Interface mutations in a minibinder designed against a MerR-type HTH protein

The target was an HTH merR-type domain-containing protein from Nostocales.

Target sequence: MENVRYLHRLYTKTELARRYGITTTALKKWYRFAGIIPPKKKGGYFTNDSVEAADYFYIATRYRRLTHSEYLTDVLPAGGLNDYLLKANLMSLEEFIFRYIPEETRKNDVVVRDVLERIRGHEAHQSNGFSVASVA

Starting binder sequence: SLAALEQEAREFLEFLRQQLPSAAFRTWLRSSVARGVGEAEVAGMTDEDLAQMYVELTMGEEFEEEREAQ

This is the structural model for those sequences.
């Protein structure tokens, strides 16, 4: 299917781990550090909000190279990944993605693509707590 | 056991409370619970309600797996 934008893709535990290229055991550690809630029953689905939180944790750890502890102690108090990058790197999350993630990777990493689409889709509405504040 | 699962969740909350400023911890806790039950459900919860709900929510999958394995 070429276009699935009308569906928020539902992920079981196994599918979500596969999305990030990690084991389900590793994903369970993310429950704590990324602040995501597992499905209530075996075979259930994560909420979209949990998948979004996990996506930002993935970008932070895979591409910004933060440890799990640094995410907890530095990113969360700053108000999230975008606010952390504005303070630490003087750039937005979108700017970070375009400057520091190669174009080929941006095209091939579904998580990076989904995050970019989410940022651009939310700019007019300021939903989900992403700040589009124009000042540095 | 269920008691052990509950204790693990509560130990994590205490660890996190010690690692974060108080305001950041409260925001993280509220946001995490809201990801599980929705913003409307958390609007009326106290900090104590949120902590209890977090414990229950994070135990849910492990509790179900343990019960089904019997």
């Amino acid at each position: 299917m070429e276009n699935v934008r009308y569906l928020h893709r539902l992920y079981t535990k196994t599918e979500l781990a596969r999305r990030y290229g990690i084991t389900t055991t590793a994903l369970k550690k993310w429950y704590r550090f990324a602040g995501i809630i597992p499905p209530k029953k075996k075979g259930g689905y994560f909420t979209n909000d949990s998948v979004e939180a996990a996506d930002y944790f993935y970008i932070a750890t895979r591409y910004r190279r933060l440890t799990h502890s640094e995410y907890l102690t530095d990113v969360l108090p700053a108000g999230g990944l975008n606010d952390y990058l504005l303070k630490a790197n003087l750039m937005s999350l979108e700017e970070f993605i375009f400057r520091y993630i190669p174009e080929e990777t941006r095209k091939n990493d579904v998580v990076v693509r989904d995050v970019l689409e989410r940022i651009r889709g939310h700019e007019a509405h300021q939903s989900n707590g992403f700040s589009v504040a124009s000042v540095a | 056991s269920l008691a052990a699962l509950e204790q693990e969740a509560r130990e994590f909350l205490e660890f996190l409370r010690q690692q974060l400023p108080s305001a950041a911890f409260r925001t993280w806790l509220r946001s995490s619970v809201a990801r599980g039950v929705g913003e409307a459900e958390v609007a009326g919860m106290t900090d104590e309600d949120l902590a209890q709900m977090y414990v229950e929510l994070t135990m849910g999958e492990e509790f179900e797996e343990e019960r089904e394995a019997q």

All structures and binding changes were computed by structure prediction, and none was measured in the laboratory.

The first mutant carried Gly60Gln in binder helix 4, where the glycine had grazed target Lys40. The mutation was a predicted loss for binding, so the starting sequence remained the working design. The mutant could not be placed reliably on the target, and the glycine's faint contact did not explain why.

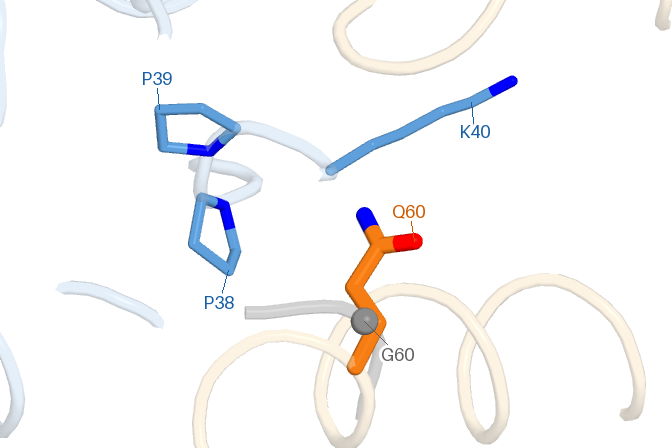
Gly60Gln near target Pro38, Pro39 and Lys40, with the old side chain in gray, the new one in orange and target residues in blue. The close-ups each come from a single predicted structure, whose polar contacts are dashed; some don't hold up in repeat predictions, and the text doesn't count them.

Gly36Gln replaced a helix 2 glycine that lightly touched target Ile37 and Thr47. It greatly weakened predicted binding and was dropped. No dependable binding mode emerged, possibly because a side chain here crowded the target loop around Ile37.

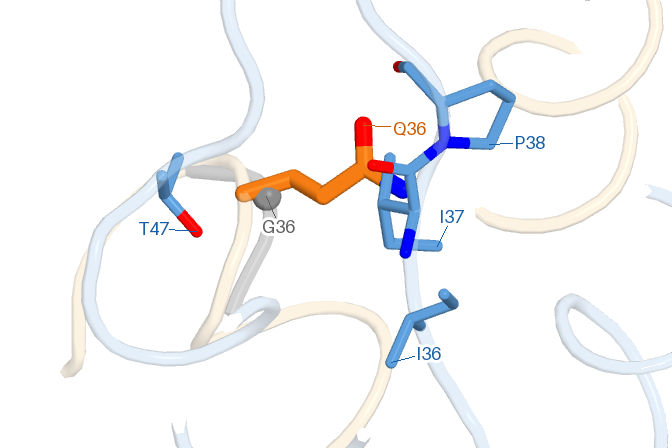
Gly36Gln laid onto the earlier pose, near target Ile37 and Thr47.

Tyr54Glu changed a helix 4 residue that rested against target Ile37. Its predicted effect, judged against the working design, was a large reduction in binding, and the tyrosine was kept. The mutant's position was uncertain, but a charged carboxylate would probably be a poor substitute for an aromatic ring beside isoleucine.

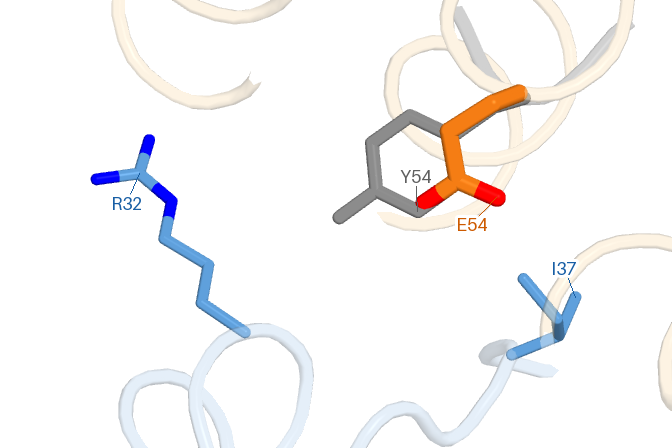
Tyr54Glu laid onto the earlier pose, beside target Arg32 and Ile37.

Glu8Trp, Arg35Glu and Gly36Pro were combined. Binder Glu8 had no steady contact, and Gly36 only light ones. Binder Arg35 hydrogen-bonded to target Thr47 and the Gly35 backbone, and lay against target Asp49 and Ala53. In predicted binding, the mutant was far inferior to the working design and was discarded. It had no reliable pose. Charge reversal near an aspartate and a proline within a helix were both plausible causes.

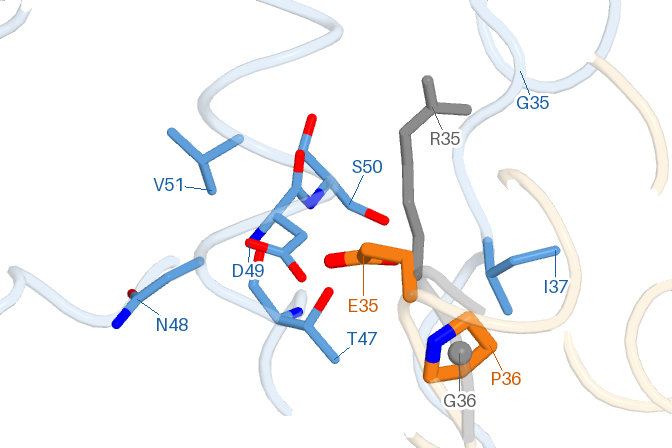
Arg35Glu and Gly36Pro laid onto the earlier pose, near target Gly35, Ile37, Thr47 and Asp49.

Ala24Gln, Glu64Leu and Glu65Lys replaced residues that, respectively, sat against target Pro77, brushed target Lys40 and formed a salt bridge with target Lys13. The binder's modelled hold loosened sharply, and none was retained. No trustworthy complex resulted. Removing acids and adding a lysine may have set helix 4 against the target's positive charges, although no mutation was isolated.

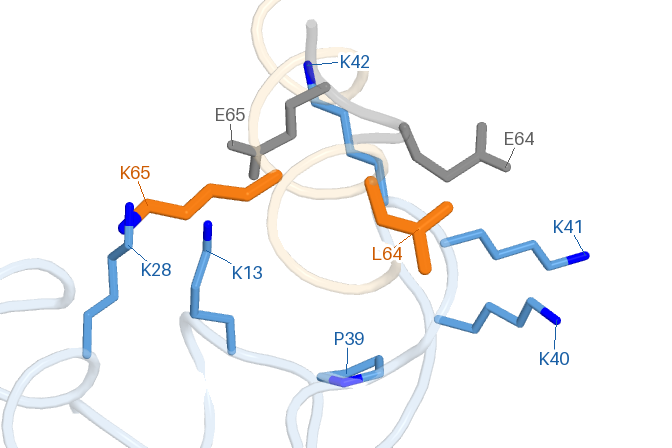
Glu65Lys and Glu64Leu laid onto the earlier pose, among target Lys13, Lys28, Lys40 and Lys42.

The next mutant carried Phe12Ser, Phe15Val and Thr58Phe. Binder Phe12 lay against target Arg32, Phe15 skimmed target Leu72, and Thr58 skimmed target Ile37 and Pro38. The mutant was predicted to underperform the working design by a wide margin and was set aside. Its placement was unresolved. Lost aromatic surface on helix 1 or excess bulk at position 58 could have been responsible.

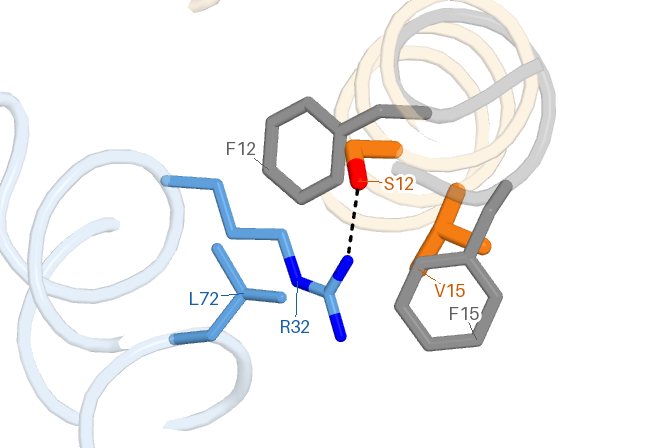
Phe12Ser and Phe15Val with target Arg32 and Leu72.

Leu16Arg, Leu20Phe and Met59Phe followed. The leucines contacted target Leu72 and Pro77, respectively, while the methionine had no steady partner. The set was a large predicted gain for binding and became the working design. The binder shifted, bringing Phe59 against target Arg32. Arg16 only grazed target Leu72 and Leu76, and Phe20 made no steady contact. Binder Glu8 gained a salt bridge to target Arg32, and Phe12 and Phe15 settled onto target Leu72. Binder Trp28 left target Gly35 and Leu76, and Ser32 lost its hydrogen bond to that glycine's backbone. Aromatic rings stack well on arginine, so Phe59 may have helped, but the credit could not be divided.

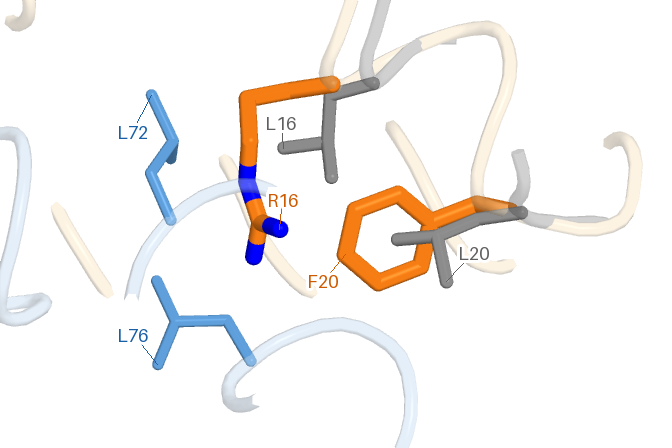
Leu16Arg and Leu20Phe near target Leu72 and Leu76, with the old binder laid onto the new pose.

Thr58Val altered a helix 4 residue that now rested on target Tyr31. It strengthened predicted binding and was carried forward. The valine kept that contact and also reached target Arg32. Exchanging a hydroxyl for a methyl at nearly constant size probably suited the tyrosine ring and the arginine's nonpolar stem.

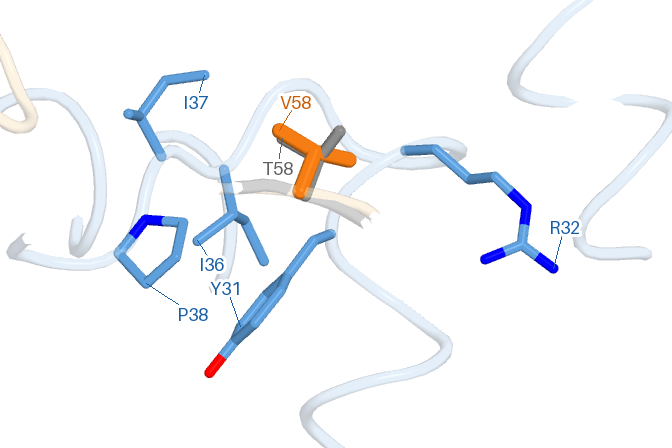
Thr58Val with target Tyr31, Arg32 and Ile37.

Glu8Tyr, Arg35Thr and Gly36Tyr were tested together. Binder Glu8 paired with target Arg32, Arg35 lay against target Ile37 and Asp49, and Gly36 shared a backbone hydrogen bond with target Lys40. The computed effect was a large reduction in binding, and the working design stood. No reliable pose was found. Loss of the salt bridge or crowding at the target loop may have contributed.

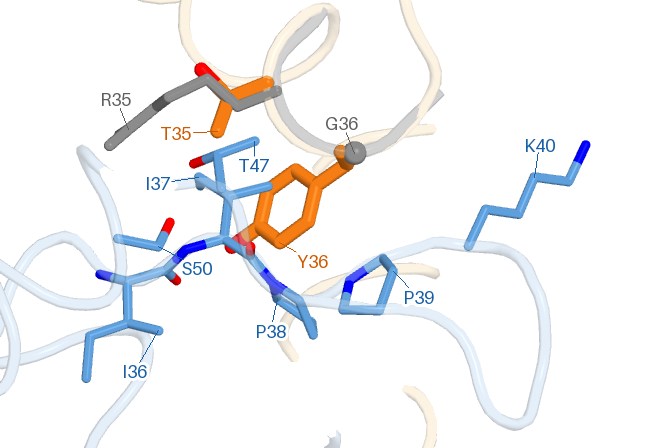
Gly36Tyr and Arg35Thr laid onto the earlier pose, near target Ile37, Lys40 and Thr47.

Ser32Ala removed the hydroxyl from a helix 2 residue touching target Ile37. In predicted binding, the mutant was about on par with the working design, which kept its serine. Alanine made the same contact, suggesting that the hydroxyl mattered little in this pose.

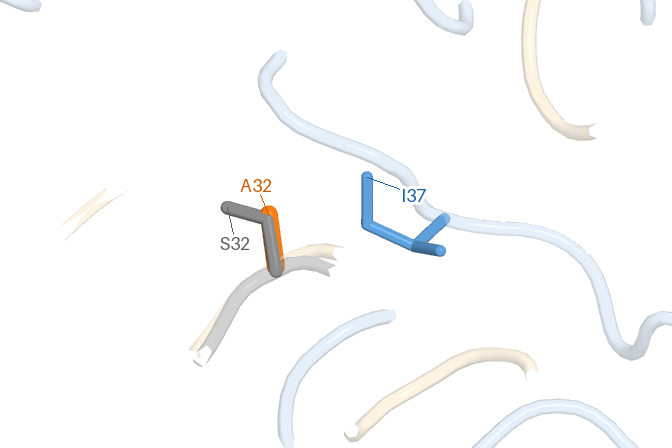
Ser32Ala beside target Ile37.

Ser32Val changed the same serine beside target Ile37. The modelled hold on the target loosened greatly, and the mutation was rejected. Valine still touched the isoleucine, and binder Glu61 gained a hydrogen bond to target Tyr31. However, binder Gly36 lost its bond to target Lys40, and Tyr54 came away from target Ile37. Because alanine was tolerated, valine's branched bulk was the likelier problem.

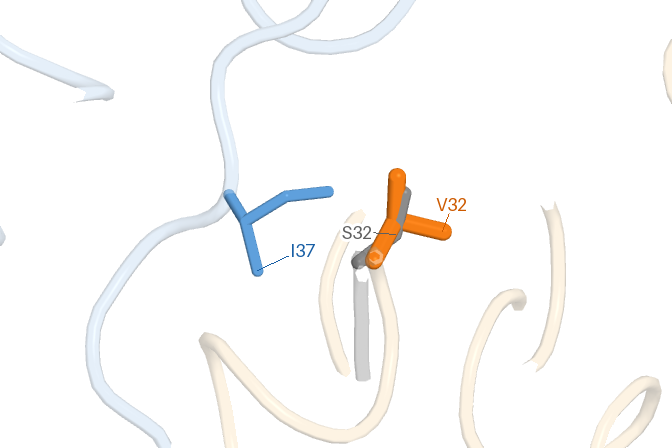
Ser32Val beside target Ile37.

Arg35Tyr replaced the helix 2 arginine lying against target Ile37 and Asp49. The mutant fell far short of the working design in predicted binding and was not kept. Its position could not be established. A flexible, positive side chain presumably fitted beside the aspartate better than a rigid, neutral ring.

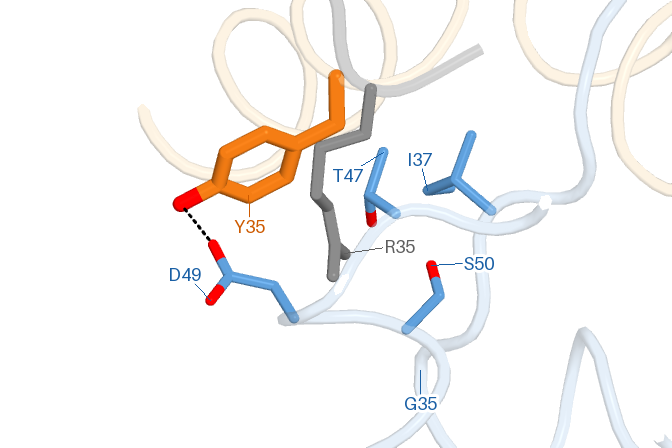
Arg35Tyr with target Gly35, Ile37 and Asp49.

Arg16Leu restored the original helix 1 residue where the arginine had come to rest on target Leu76. This was a large predicted gain for binding, and the mutant became the working design. The binder shifted again, with Leu16 only brushing target Leu72. Binder Glu8 gained a salt bridge to target Lys29, Phe12 reached target Phe33, and Phe15 reached target Ser69. Binder Ser32 and Arg35 left target Ile37, and Gly36 lost its bond to target Lys40. Removing a charge near the target's leucines probably let helix 1 seat better. The result also suggested that the earlier gain had come from Phe20, Phe59 or both.

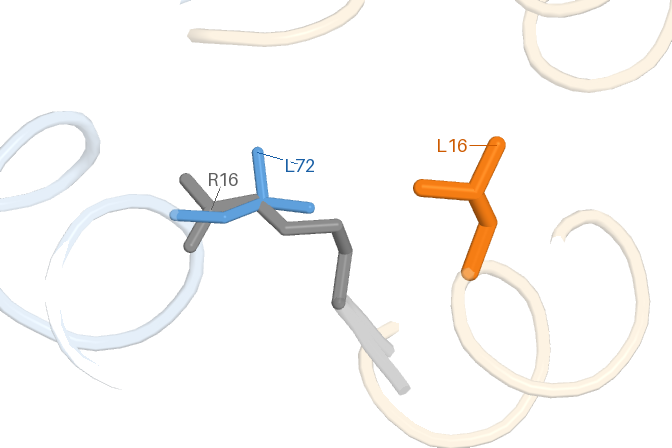
Arg16Leu near target Leu72, with the old binder laid onto the new pose.

Phe12Leu, Leu57Val and Glu62Leu came next. Binder Phe12 contacted target Arg32, Phe33 and Leu72, and Leu57 met target Ile37. Binder Glu62 lay along target Lys28 and formed salt bridges with Lys29 and Arg32. The mutations greatly weakened predicted binding and were dropped. Val57 and Leu62 preserved the packing at their positions, but the salt bridges were gone, and Leu12 only grazed target Arg32 and Leu72. Binder Glu8, Phe15 and Phe25 lost target Lys29, Ser69 and Leu72, respectively, while binder Arg35 regained target Asp49. The missing ring and the missing charge were both likely contributors.

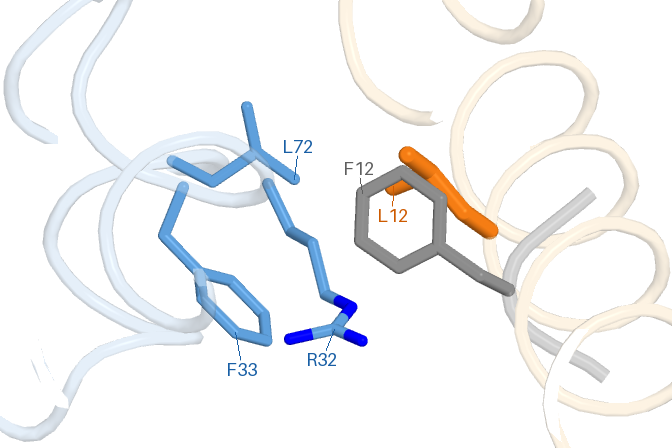
Phe12Leu with target Arg32, Phe33 and Leu72.

Ala24Glu changed the helix 2 alanine on target Pro77. Its predicted effect on binding was about neutral, and alanine stayed. Glutamate kept the proline contact, perhaps through its stem, with the charge facing solvent.

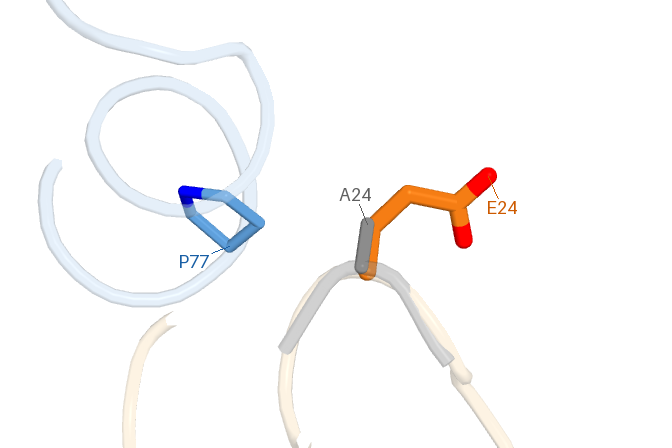
Ala24Glu beside target Pro77.

Another mutant combined Phe12Leu, Leu16Val and Tyr54Glu. Binder Phe12 sat among target Arg32, Phe33 and Leu72, which Leu16 also brushed. Binder Tyr54 now hydrogen-bonded to the backbone of target Tyr31, Arg32 and Gly35 and leaned on the latter two. In predicted binding, the mutant was far inferior to the working design and was discarded. It gave no dependable pose. Phe12Leu and Tyr54Glu had each appeared in earlier losses, which pointed to the missing aromatic residues without excluding Val16.

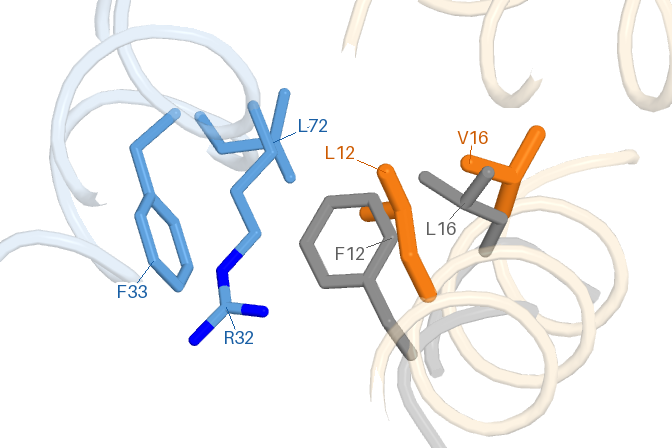
Phe12Leu and Leu16Val with target Arg32, Phe33 and Leu72.

Glu65Trp replaced a helix 4 glutamate that formed salt bridges with target Lys13 and Lys28. The modelled hold was essentially unchanged, and the glutamate was retained. Tryptophan only skimmed target Lys28, while binder Glu61 gained packing against target Tyr31. These salt bridges were apparently dispensable, or the new packing offset their loss.

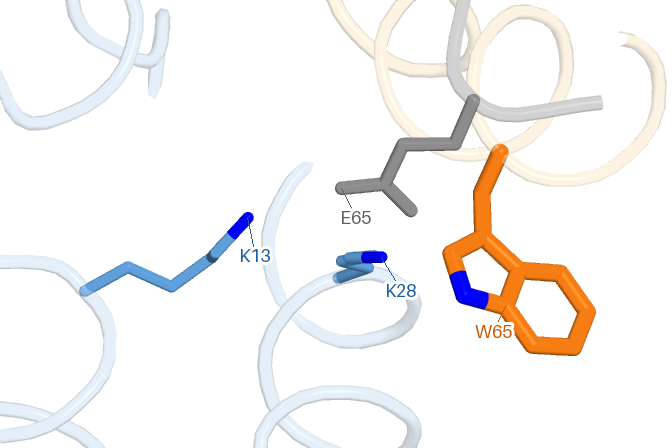
Glu65Trp with target Lys13 and Lys28.

The best design overall carried Leu20Phe, Thr58Val and Met59Phe. It was predicted to bind far better than the starting binder, with a confidently modelled interface.

Final binder sequence: SLAALEQEAREFLEFLRQQFPSAAFRTWLRSSVARGVGEAEVAGMTDEDLAQMYVELVFGEEFEEEREAQ

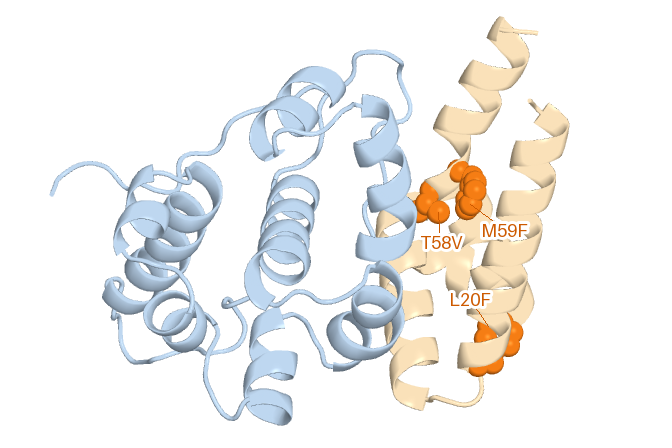
The final complex, with the target in pale blue, the binder in pale orange and side chains that differ from the start as orange spheres.

The predictions favored a binder that surrounded target Arg32 with aromatic and nonpolar side chains (Phe12, Tyr54, Val58 and Phe59) and paired both it and target Lys29 with acids (Glu8 and Glu62). Binder Tyr54 also bonded to the target backbone, and Leu57 covered target Ile37. Binder Phe15, Phe25 and Trp28 covered the nonpolar target patch of Leu72, Leu76 and Pro77, beside which leucine was preferred to arginine at binder position 16. Binder Glu61, Glu65 and Glu68 met target lysines, although position 65 tolerated tryptophan, as position 24 did glutamate.

The predictions argued against glutamate at binder position 54 and, in the earlier poses, against valine at 32, tyrosine at 35 and glutamine in place of Gly36 or Gly60. On the evidence of combined mutations only, they also disfavored shrinking Phe12, removing the charge of Glu62 and reversing that of Glu65.